The target was pyrimidine/purine nucleoside phosphorylase from Shewanella.

Target sequence: MELIEQVAVAKKANIYFEGKVASRSVFFSDGSKQTLGVVLPGEYEFSTSQGEIMHVTSGSFEVLLPNSSTWQAFSEGSQFELAANVSFKIRNNAIAEYCCRYL

Starting nanobody, numbered sequentially along the chain: QVQLQESGGGLVQPGSSLRLSCAASGFTFDYFNMHWVRQAPGKGPEWVSSISSDGTIINYATSVKGRFSISRDNPSKTLYLQMNSLRPEDSAVYYCARGFHGLEYLTPFLLKYRGQGTQVTVSS

Structure prediction before any mutation:
């Protein structure tokens, strides 16, 4: 039920892995961007070009953070931070969603 | 500067195999997932396959699953695509691309983080 208000919304979704991951870009008046993603069950690795904060908005993910050997669970309402120019892995066994904030 | 160079394409008959290679330099290769993307004449770019930085997570487009095999050799900074049972609809320029975040990266990969491409033509 949490809302992002007063943003411009990109009409085209960002489609990854043939739609197994899809996100919607929103743009704030100050020029900042967030993306709202839906992730089908699977395993994925993503790379970053800038710092990011990933907020889990629905379901849960297991995440293998950079330099970690252990998968950590993140459920709805939790978040994790990523530095620029790293890779990380996520996996989920049911549909899950996130909001990514770019630093 | 990120540099990627694809090779191994050619003209082959349907049912044939080809192995594409991509030599990488200018970045820490084993920190990034890698992708193959192809583009046929008159069509937009099509994602083909991805492989995680350590090779443990692999994904394929439905059109190639079971026929193509992606792999990487991190010590030699080389990405591969083994293409078996080739079909005419696989004809395209094949690009390797460094890992992405979002469709904005897919488009910049074709413009910024991709190689020159290697042509694969499958015709009878």
């Amino acid at each position: 039920m949490e809302l992002i208000e007063q943003v411009a919304v990109a009409k085209k979704a960002n489609i990854y892995f043939e739609g197994k991951v899809a996100s919607r870009s929103v743009f704030f008046s100050d020029g900042s961007k967030q993306t709202l993603g839906v992730v089908l069950p699977g395993e994925y690795e993503f790379s970053t070009s800038q710092g990011e904060i990933m907020h889990v908005t629905s379901g849960s993910f297991e995440v293998l953070l950079p330099n970690s050997s252990t998968w950590q669970a993140f459920s709805e309402g939790s978040q994790f931070e990523l530095a620029a120019n790293v890779s990380f892995k996520i996996r989920n066994n049911a549909i899950a969603e996130y909001c990514c904030r770019y630093l | 500067q990120v540099q990627l160079q694809e090779s191994g394409g050619g003209l082959v008959q349907p049912g044939s195999s080809l192995r594409l290679s991509c030599a990488a330099s200018g970045f820490t290769f084993d920190y990034f997932n890698m992708h193959w993307v192809r583009q046929a004449p008159g069509k937009g770019p099509e994602w083909v396959s991805s492989i995680s930085s350590d090779g443990t997570i692999i994904n394929y487009a439905t059109s190639v699953k079971g026929r193509f095999s992606i792999s990487r050799d991190n010590p030699s900074k080389t990405l591969y695509l083994q293409m078996n049972s080739l079909r005419p609809e696989d004809s395209a320029v094949y690009y390797c691309a460094r890992g992405f975040h979002g469709l904005e990266y897919l488009t910049p990969f074709l413009l910024k983080y991709r190689g020159q491409g290697t042509q694969v033509t499958v015709s009878s």

None of these binders was made or tested, so all structures and binding effects are predictions.

## Variant 1: F32R, S53Y, T56S

In the starting nanobody, the first baseline, Phe32 rested against target Ser47, Ser53 hydrogen-bonded to target Glu45 through both backbone and side chain, and Thr56 hydrogen-bonded to target Lys89. The bottom line on these mutations was much poorer predicted binding.

The variant could not be placed reliably on the target. Tyrosine may have been too bulky to replace a closely bonded serine, although any of the three mutations could have contributed.

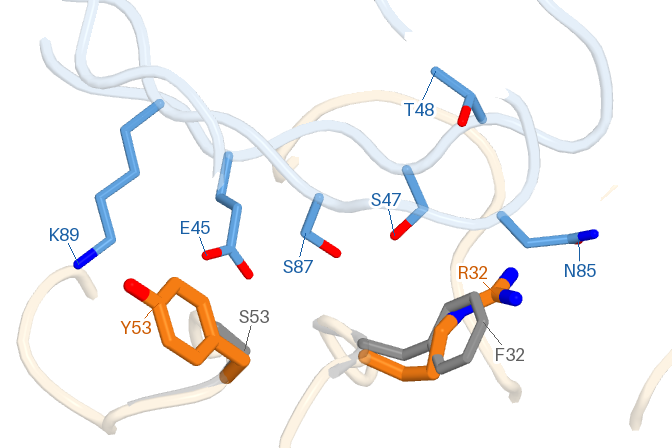
S53Y and F32R are overlaid on the baseline pose, with old side chains gray, new ones orange and target residues, including Glu45 and Ser47, blue. These views use one predicted model apiece and draw its polar contacts as dashes; the discussion ignores those that don't recur across predictions.

## Variant 2: N33A, L103Y

Asn33 in CDR1 hydrogen-bonded to the backbone of target Glu45, while Leu103 in CDR3 only grazed target Ile15 and Tyr16. With N33A and L103Y, predicted affinity stayed about where it was, and the baseline was kept.

Ala33 just brushed Glu45, and Tyr103 found no lasting contact. An alanine side chain cannot hydrogen-bond, so the asparagine's bond was probably worth little.

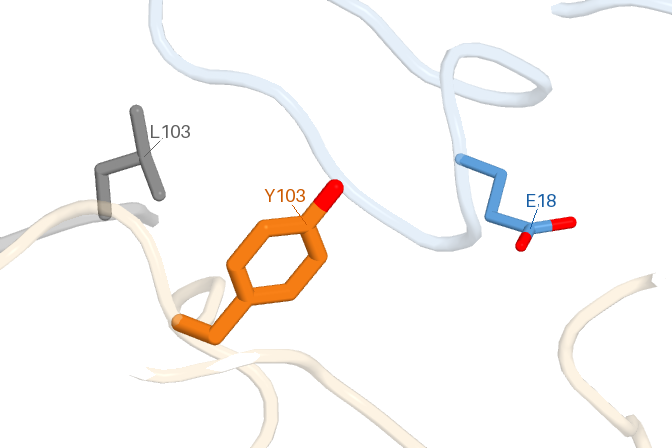
L103Y is shown with target Glu18, the old binder overlaid on the new pose.

## Variant 3: N33A, S53D, T56S

Binder Asn33 and Ser53 both bonded to target Glu45, and Thr56 to target Lys89. Under this variant, the interaction was predicted to be strongly disfavoured.

No dependable pose emerged. Since N33A had been tolerated in variant 2, suspicion fell on the CDR2 mutations, particularly S53D, which would put a negative charge beside Glu45.

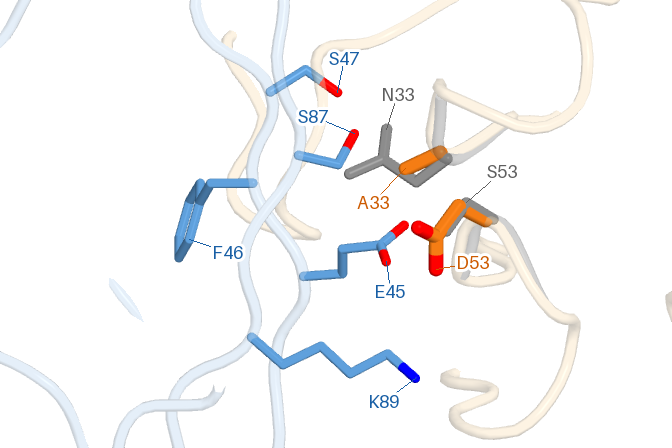
N33A and S53D are overlaid on the baseline pose with target Glu45, Phe46 and Ser47.

## Variant 4: I57H, L103Y, Y105E

Ile57 in CDR2 lay against target Glu43, Tyr44 and Lys89. In CDR3, Leu103 made only glancing contact, and Tyr105 had no stable partner. Owing to these mutations, the modelled complex weakened.

The new contacts were uncertain. Polar histidine may have been a poor substitute for isoleucine, which can pack against aromatic rings and the carbon stems of charged side chains.

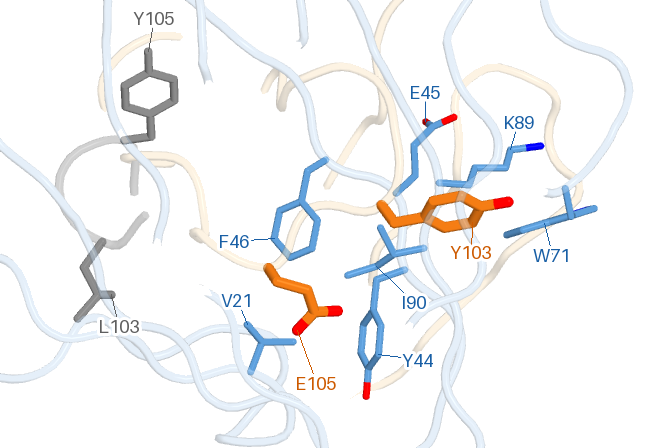
Y105E and L103Y are overlaid on the baseline pose with target Tyr44, Glu45 and Phe46.

## Variant 5: S53I, N59S

In CDR2, Ser53 bonded to target Glu45, while Asn59 touched target Phe17 and hydrogen-bonded to the backbone of Glu43. The result of S53I and N59S was far poorer predicted binding.

There was no trustworthy pose to inspect. Isoleucine lacks serine's hydroxyl and serine has less reach than asparagine, so both sites may have lost a hydrogen bond.

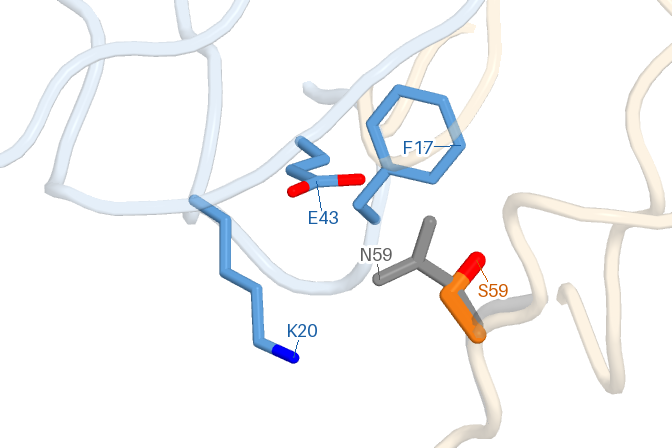
N59S is overlaid on the baseline pose with target Phe17, Lys20 and Glu43.

## Variant 6: F32Y, L103Y

Binder Phe32 leaned on target Ser47, and Leu103 skimmed target Ile15 and Tyr16. With tyrosine at both positions, predicted affinity fell sharply.

The binding geometry was unresolved. L103Y had been tolerated in variant 2, making F32Y the likelier cause, perhaps because its added hydroxyl had no room.

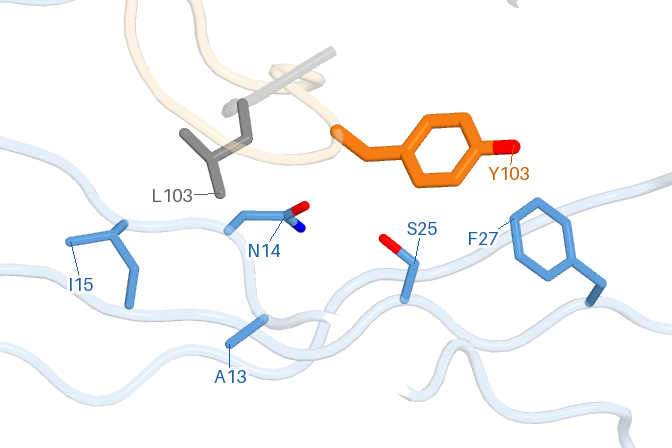
L103Y is shown with target Ala13, Asn14 and Ile15.

## Variant 7: Y31L, G102K, L103I

Binder Tyr31 and Gly102 made backbone hydrogen bonds to target Ser87 and Tyr16, respectively, while Leu103 hardly reached the target. Under this variant, the computed interaction was heavily disfavoured.

No new contacts could be assigned. Glycine allows turns and close approaches that other residues resist, so lysine may have distorted CDR3, though its effect was not isolated.

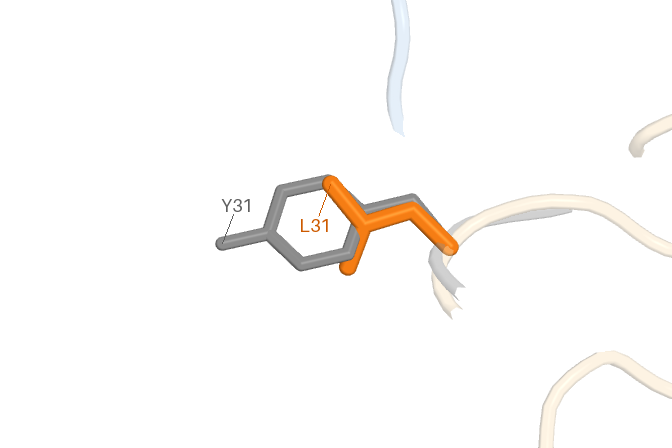
Y31L is overlaid on the baseline pose, with no target residue close enough to draw.

## Variant 8: Y31F, I57M

Binder Tyr31 held target Ser87 through its backbone, and Ile57 sat against target Glu43, Tyr44 and Lys89. Owing to Y31F and I57M, the predicted complex weakened greatly.

Its arrangement was uncertain. Phenylalanine could in principle keep a backbone bond, which hinted that flexible methionine fitted less well than branched isoleucine.

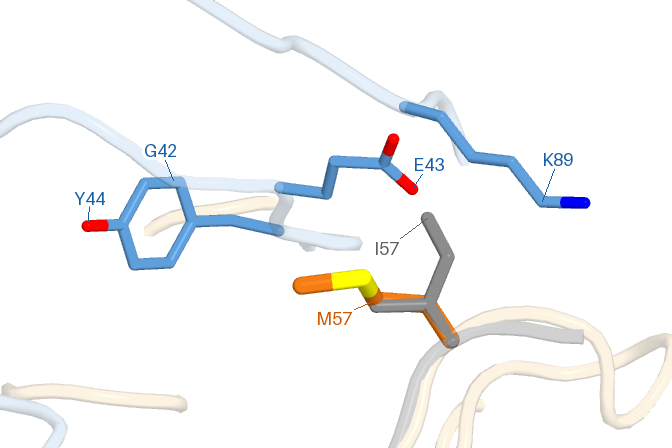
I57M is overlaid on the baseline pose with target Glu43, Tyr44 and Lys89.

## Variant 9: S50R, S53N, N59Y

Within CDR2, Ser50 lightly touched target Phe17, Ser53 bonded to target Glu45, and Asn59 contacted target Phe17 and Glu43. The bottom line was much worse predicted binding.

The nanobody found no convincing placement. All three side chains grew, so crowding at the interface was a plausible cause.

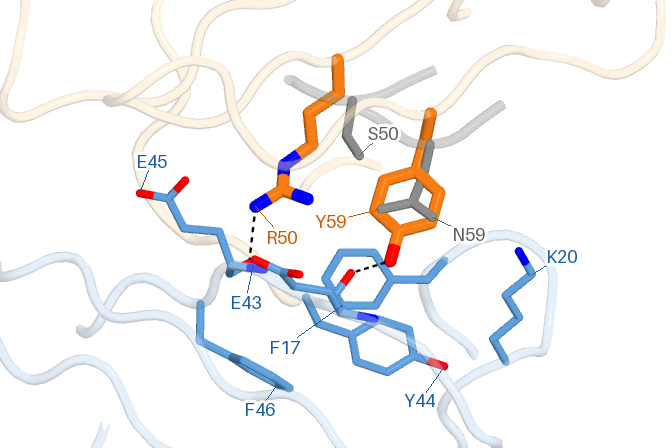
N59Y and S50R are shown with target Phe17, Glu43 and Glu45.

## Variant 10: F100I, Y105D

In CDR3, Phe100 brushed target Tyr16 and Ser47, while Tyr105 made no consistent contact. With F100I and Y105D, predicted affinity rose, and this variant became the baseline.

Ile100 still only brushed the same residues, but Asp105 packed against target Asn14 and made a backbone hydrogen bond to Tyr16. The smaller residue may have let the loop settle closer, although neither mutation was tried alone.

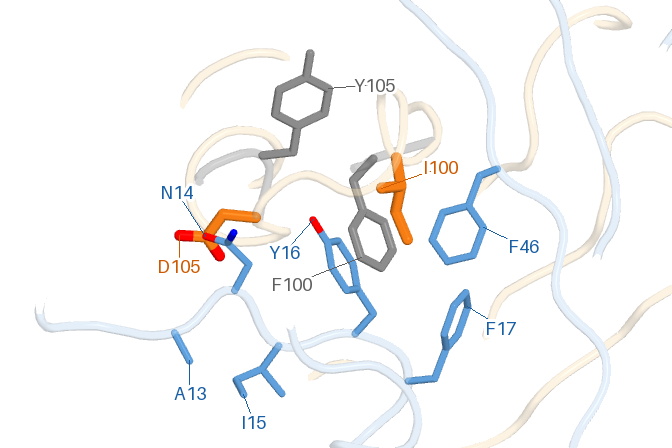
Y105D and F100I are shown with target Asn14 and Tyr16, the old binder overlaid on the new pose.

## Variant 11: L103Y, E104Y

In the new baseline, Leu103 nestled against target Phe46, Met54 and Tyr98, with backbone bonds to Tyr16 and Ser23. Binder Glu104 formed a salt bridge with target Lys33, touched Tyr102 and made a backbone bond to Tyr16. Under this variant, the predicted interaction was strongly disfavoured.

No reliable structure resulted. E104Y removed the charge that paired with Lys33, and position 103, now more enclosed, may no longer have had space for tyrosine.

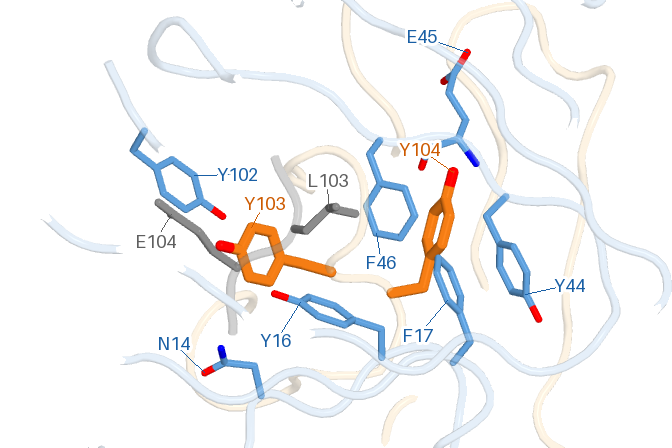
L103Y and E104Y are overlaid on the baseline pose with target Tyr16, Phe46 and Tyr102.

## Variant 12: S50T, S53D

Binder Ser50 still grazed target Phe17, and Ser53 still bonded to target Glu45. Owing to S50T and S53D, the modelled complex weakened.

The pose was uncertain, but as in variant 3, replacing a hydrogen-bond donor with a carboxylate probably repelled Glu45.

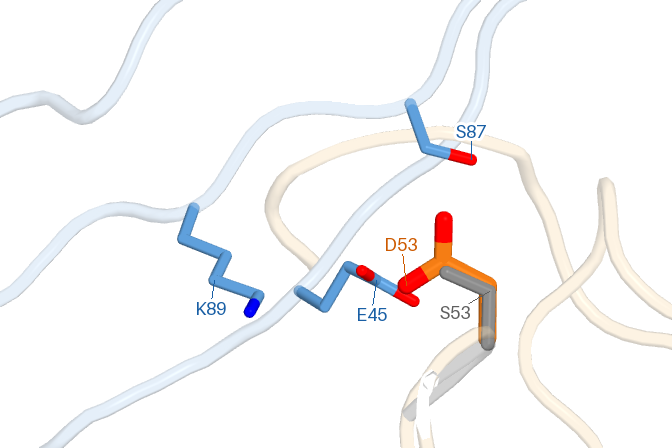
S53D is overlaid on the baseline pose with target Glu45, Ser87 and Lys89.

## Variant 13: Y31N, F32T

In CDR1, the backbone of Tyr31 bonded to target Ser87, and Phe32 rested on target Ser47. The result of Y31N and F32T was improved predicted binding, and both joined the baseline.

Asn31 kept the backbone bond, while Thr32 only skimmed target Glu45, Ser47 and Ser87. The gains appeared in CDR3, where Gly99 formed a backbone-to-backbone hydrogen bond with Ser47 and Ile100 packed against it. Removing the aromatic rings may have let CDR3 approach this target strand.

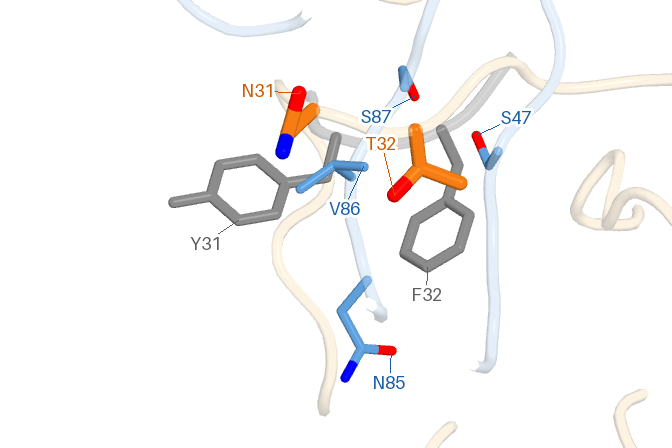
Y31N and F32T are shown with target Ser47, Asn85 and Ser87.

## Variant 14: N33H, H101Y

Binder Asn33 now touched target Glu45 and Phe46 and bonded to Ser47. Binder His101 lay among target Phe46, Glu52, Met54, Tyr98 and Cys100, hydrogen-bonding to Glu52, Tyr98 and Tyr102 and pairing backbones with Ser47. With N33H and H101Y, predicted affinity dropped steeply.

The new contacts could not be established. Histidine's compact ring can both donate and accept hydrogen bonds, and the longer tyrosine probably could not reproduce that network. N33H may have added crowding.

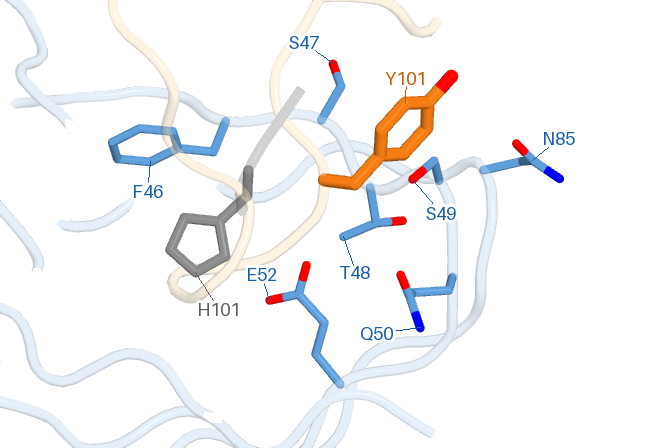
H101Y is overlaid on the baseline pose with target Phe46, Ser47 and Glu52.

## Variant 15: D54F, I57L, I100M

Binder Asp54 formed a salt bridge with target Lys89, despite lying near the like-charged Glu45. Ile57 packed against target Glu43, Tyr44 and Lys89, and Ile100 against target Ser47. Under this variant, the computed interaction was greatly disfavoured.

No credible pose was found. Losing the salt bridge may have outweighed any relief from repulsion, and leucine may have fitted position 57 poorly.

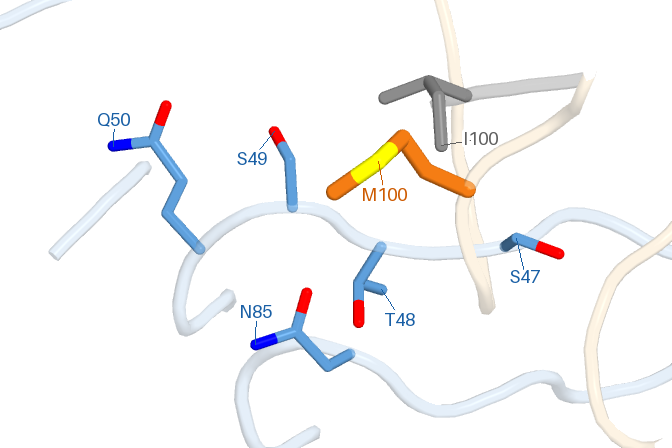
I100M is overlaid on the baseline pose with target Ser47, Thr48 and Ser49.

## Variant 16: N33A, I100F, L106E

Binder Asn33 contacted target Glu45, Phe46 and Ser47, Ile100 touched Ser47, and Leu106 in CDR3 had no steady partner. Owing to these mutations, the predicted complex strengthened, and all three were carried forward.

Ala33 kept a backbone bond to Ser47, the restored Phe100 spread across target Ser47, Thr48 and Ser49, and Glu106 formed a salt bridge with target Lys12. Elsewhere, binder His35 lost its contact with target Phe17, Thr62 lost one bond to target Glu18, and Gly99 lost its bond to Ser47. The broader packing and new charge pair probably outweighed these losses.

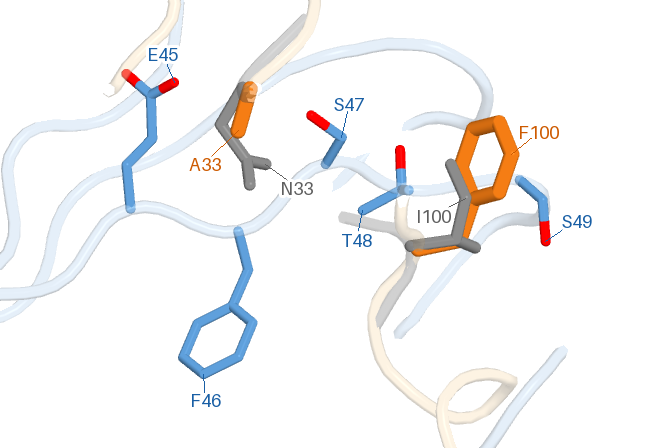
I100F and N33A are shown with target Glu45 through Ser49.

## The design and its target

Variant 16 was the best overall, with far better predicted binding than the start. Its net mutations were Y31N, F32T, N33A, Y105D and L106E.

Final sequence: QVQLQESGGGLVQPGSSLRLSCAASGFTFDNTAMHWVRQAPGKGPEWVSSISSDGTIINYATSVKGRFSISRDNPSKTLYLQMNSLRPEDSAVYYCARGFHGLEDETPFLLKYRGQGTQVTVSS

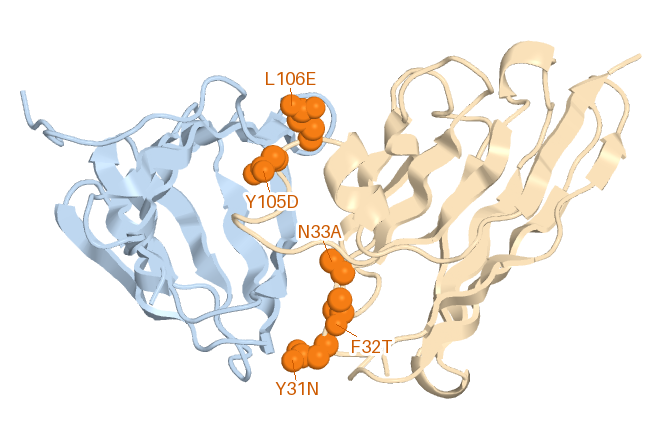
The whole final complex shows the target in pale blue and the binder in pale orange, with side chains that differ from the start as orange spheres.

The predictions favoured a binder that gripped the target strand around Glu45 and Ser47. In CDR1, this meant small side chains at 31 to 33, with backbone bonds to target Ser87 and Ser47. In CDR2, it meant a small hydrogen-bond donor at 53 for target Glu45, an acid at 54 for Lys89, isoleucine at 57 against Tyr44, and asparagine at 59 against Phe17. Framework Trp47 and Thr62 held the target loop containing Phe17 and Glu18.

In CDR3, the favoured arrangement had phenylalanine at 100 over target Ser47 to Ser49, histidine at 101 bonded to Glu52 and Tyr98, and glycine at 102 close to Tyr16 and Lys33. Acidic residues at 104 to 106 lined the target stretch from Lys12 to Tyr16.

Variants with bulk or negative charge at 53, arginine or tyrosine at 32, or replacements for binder Asp54, Ile57, Asn59, His101, Gly102 or Glu104 were all predicted to bind worse. These looked like the changes to avoid, though each was tried only alongside other mutations.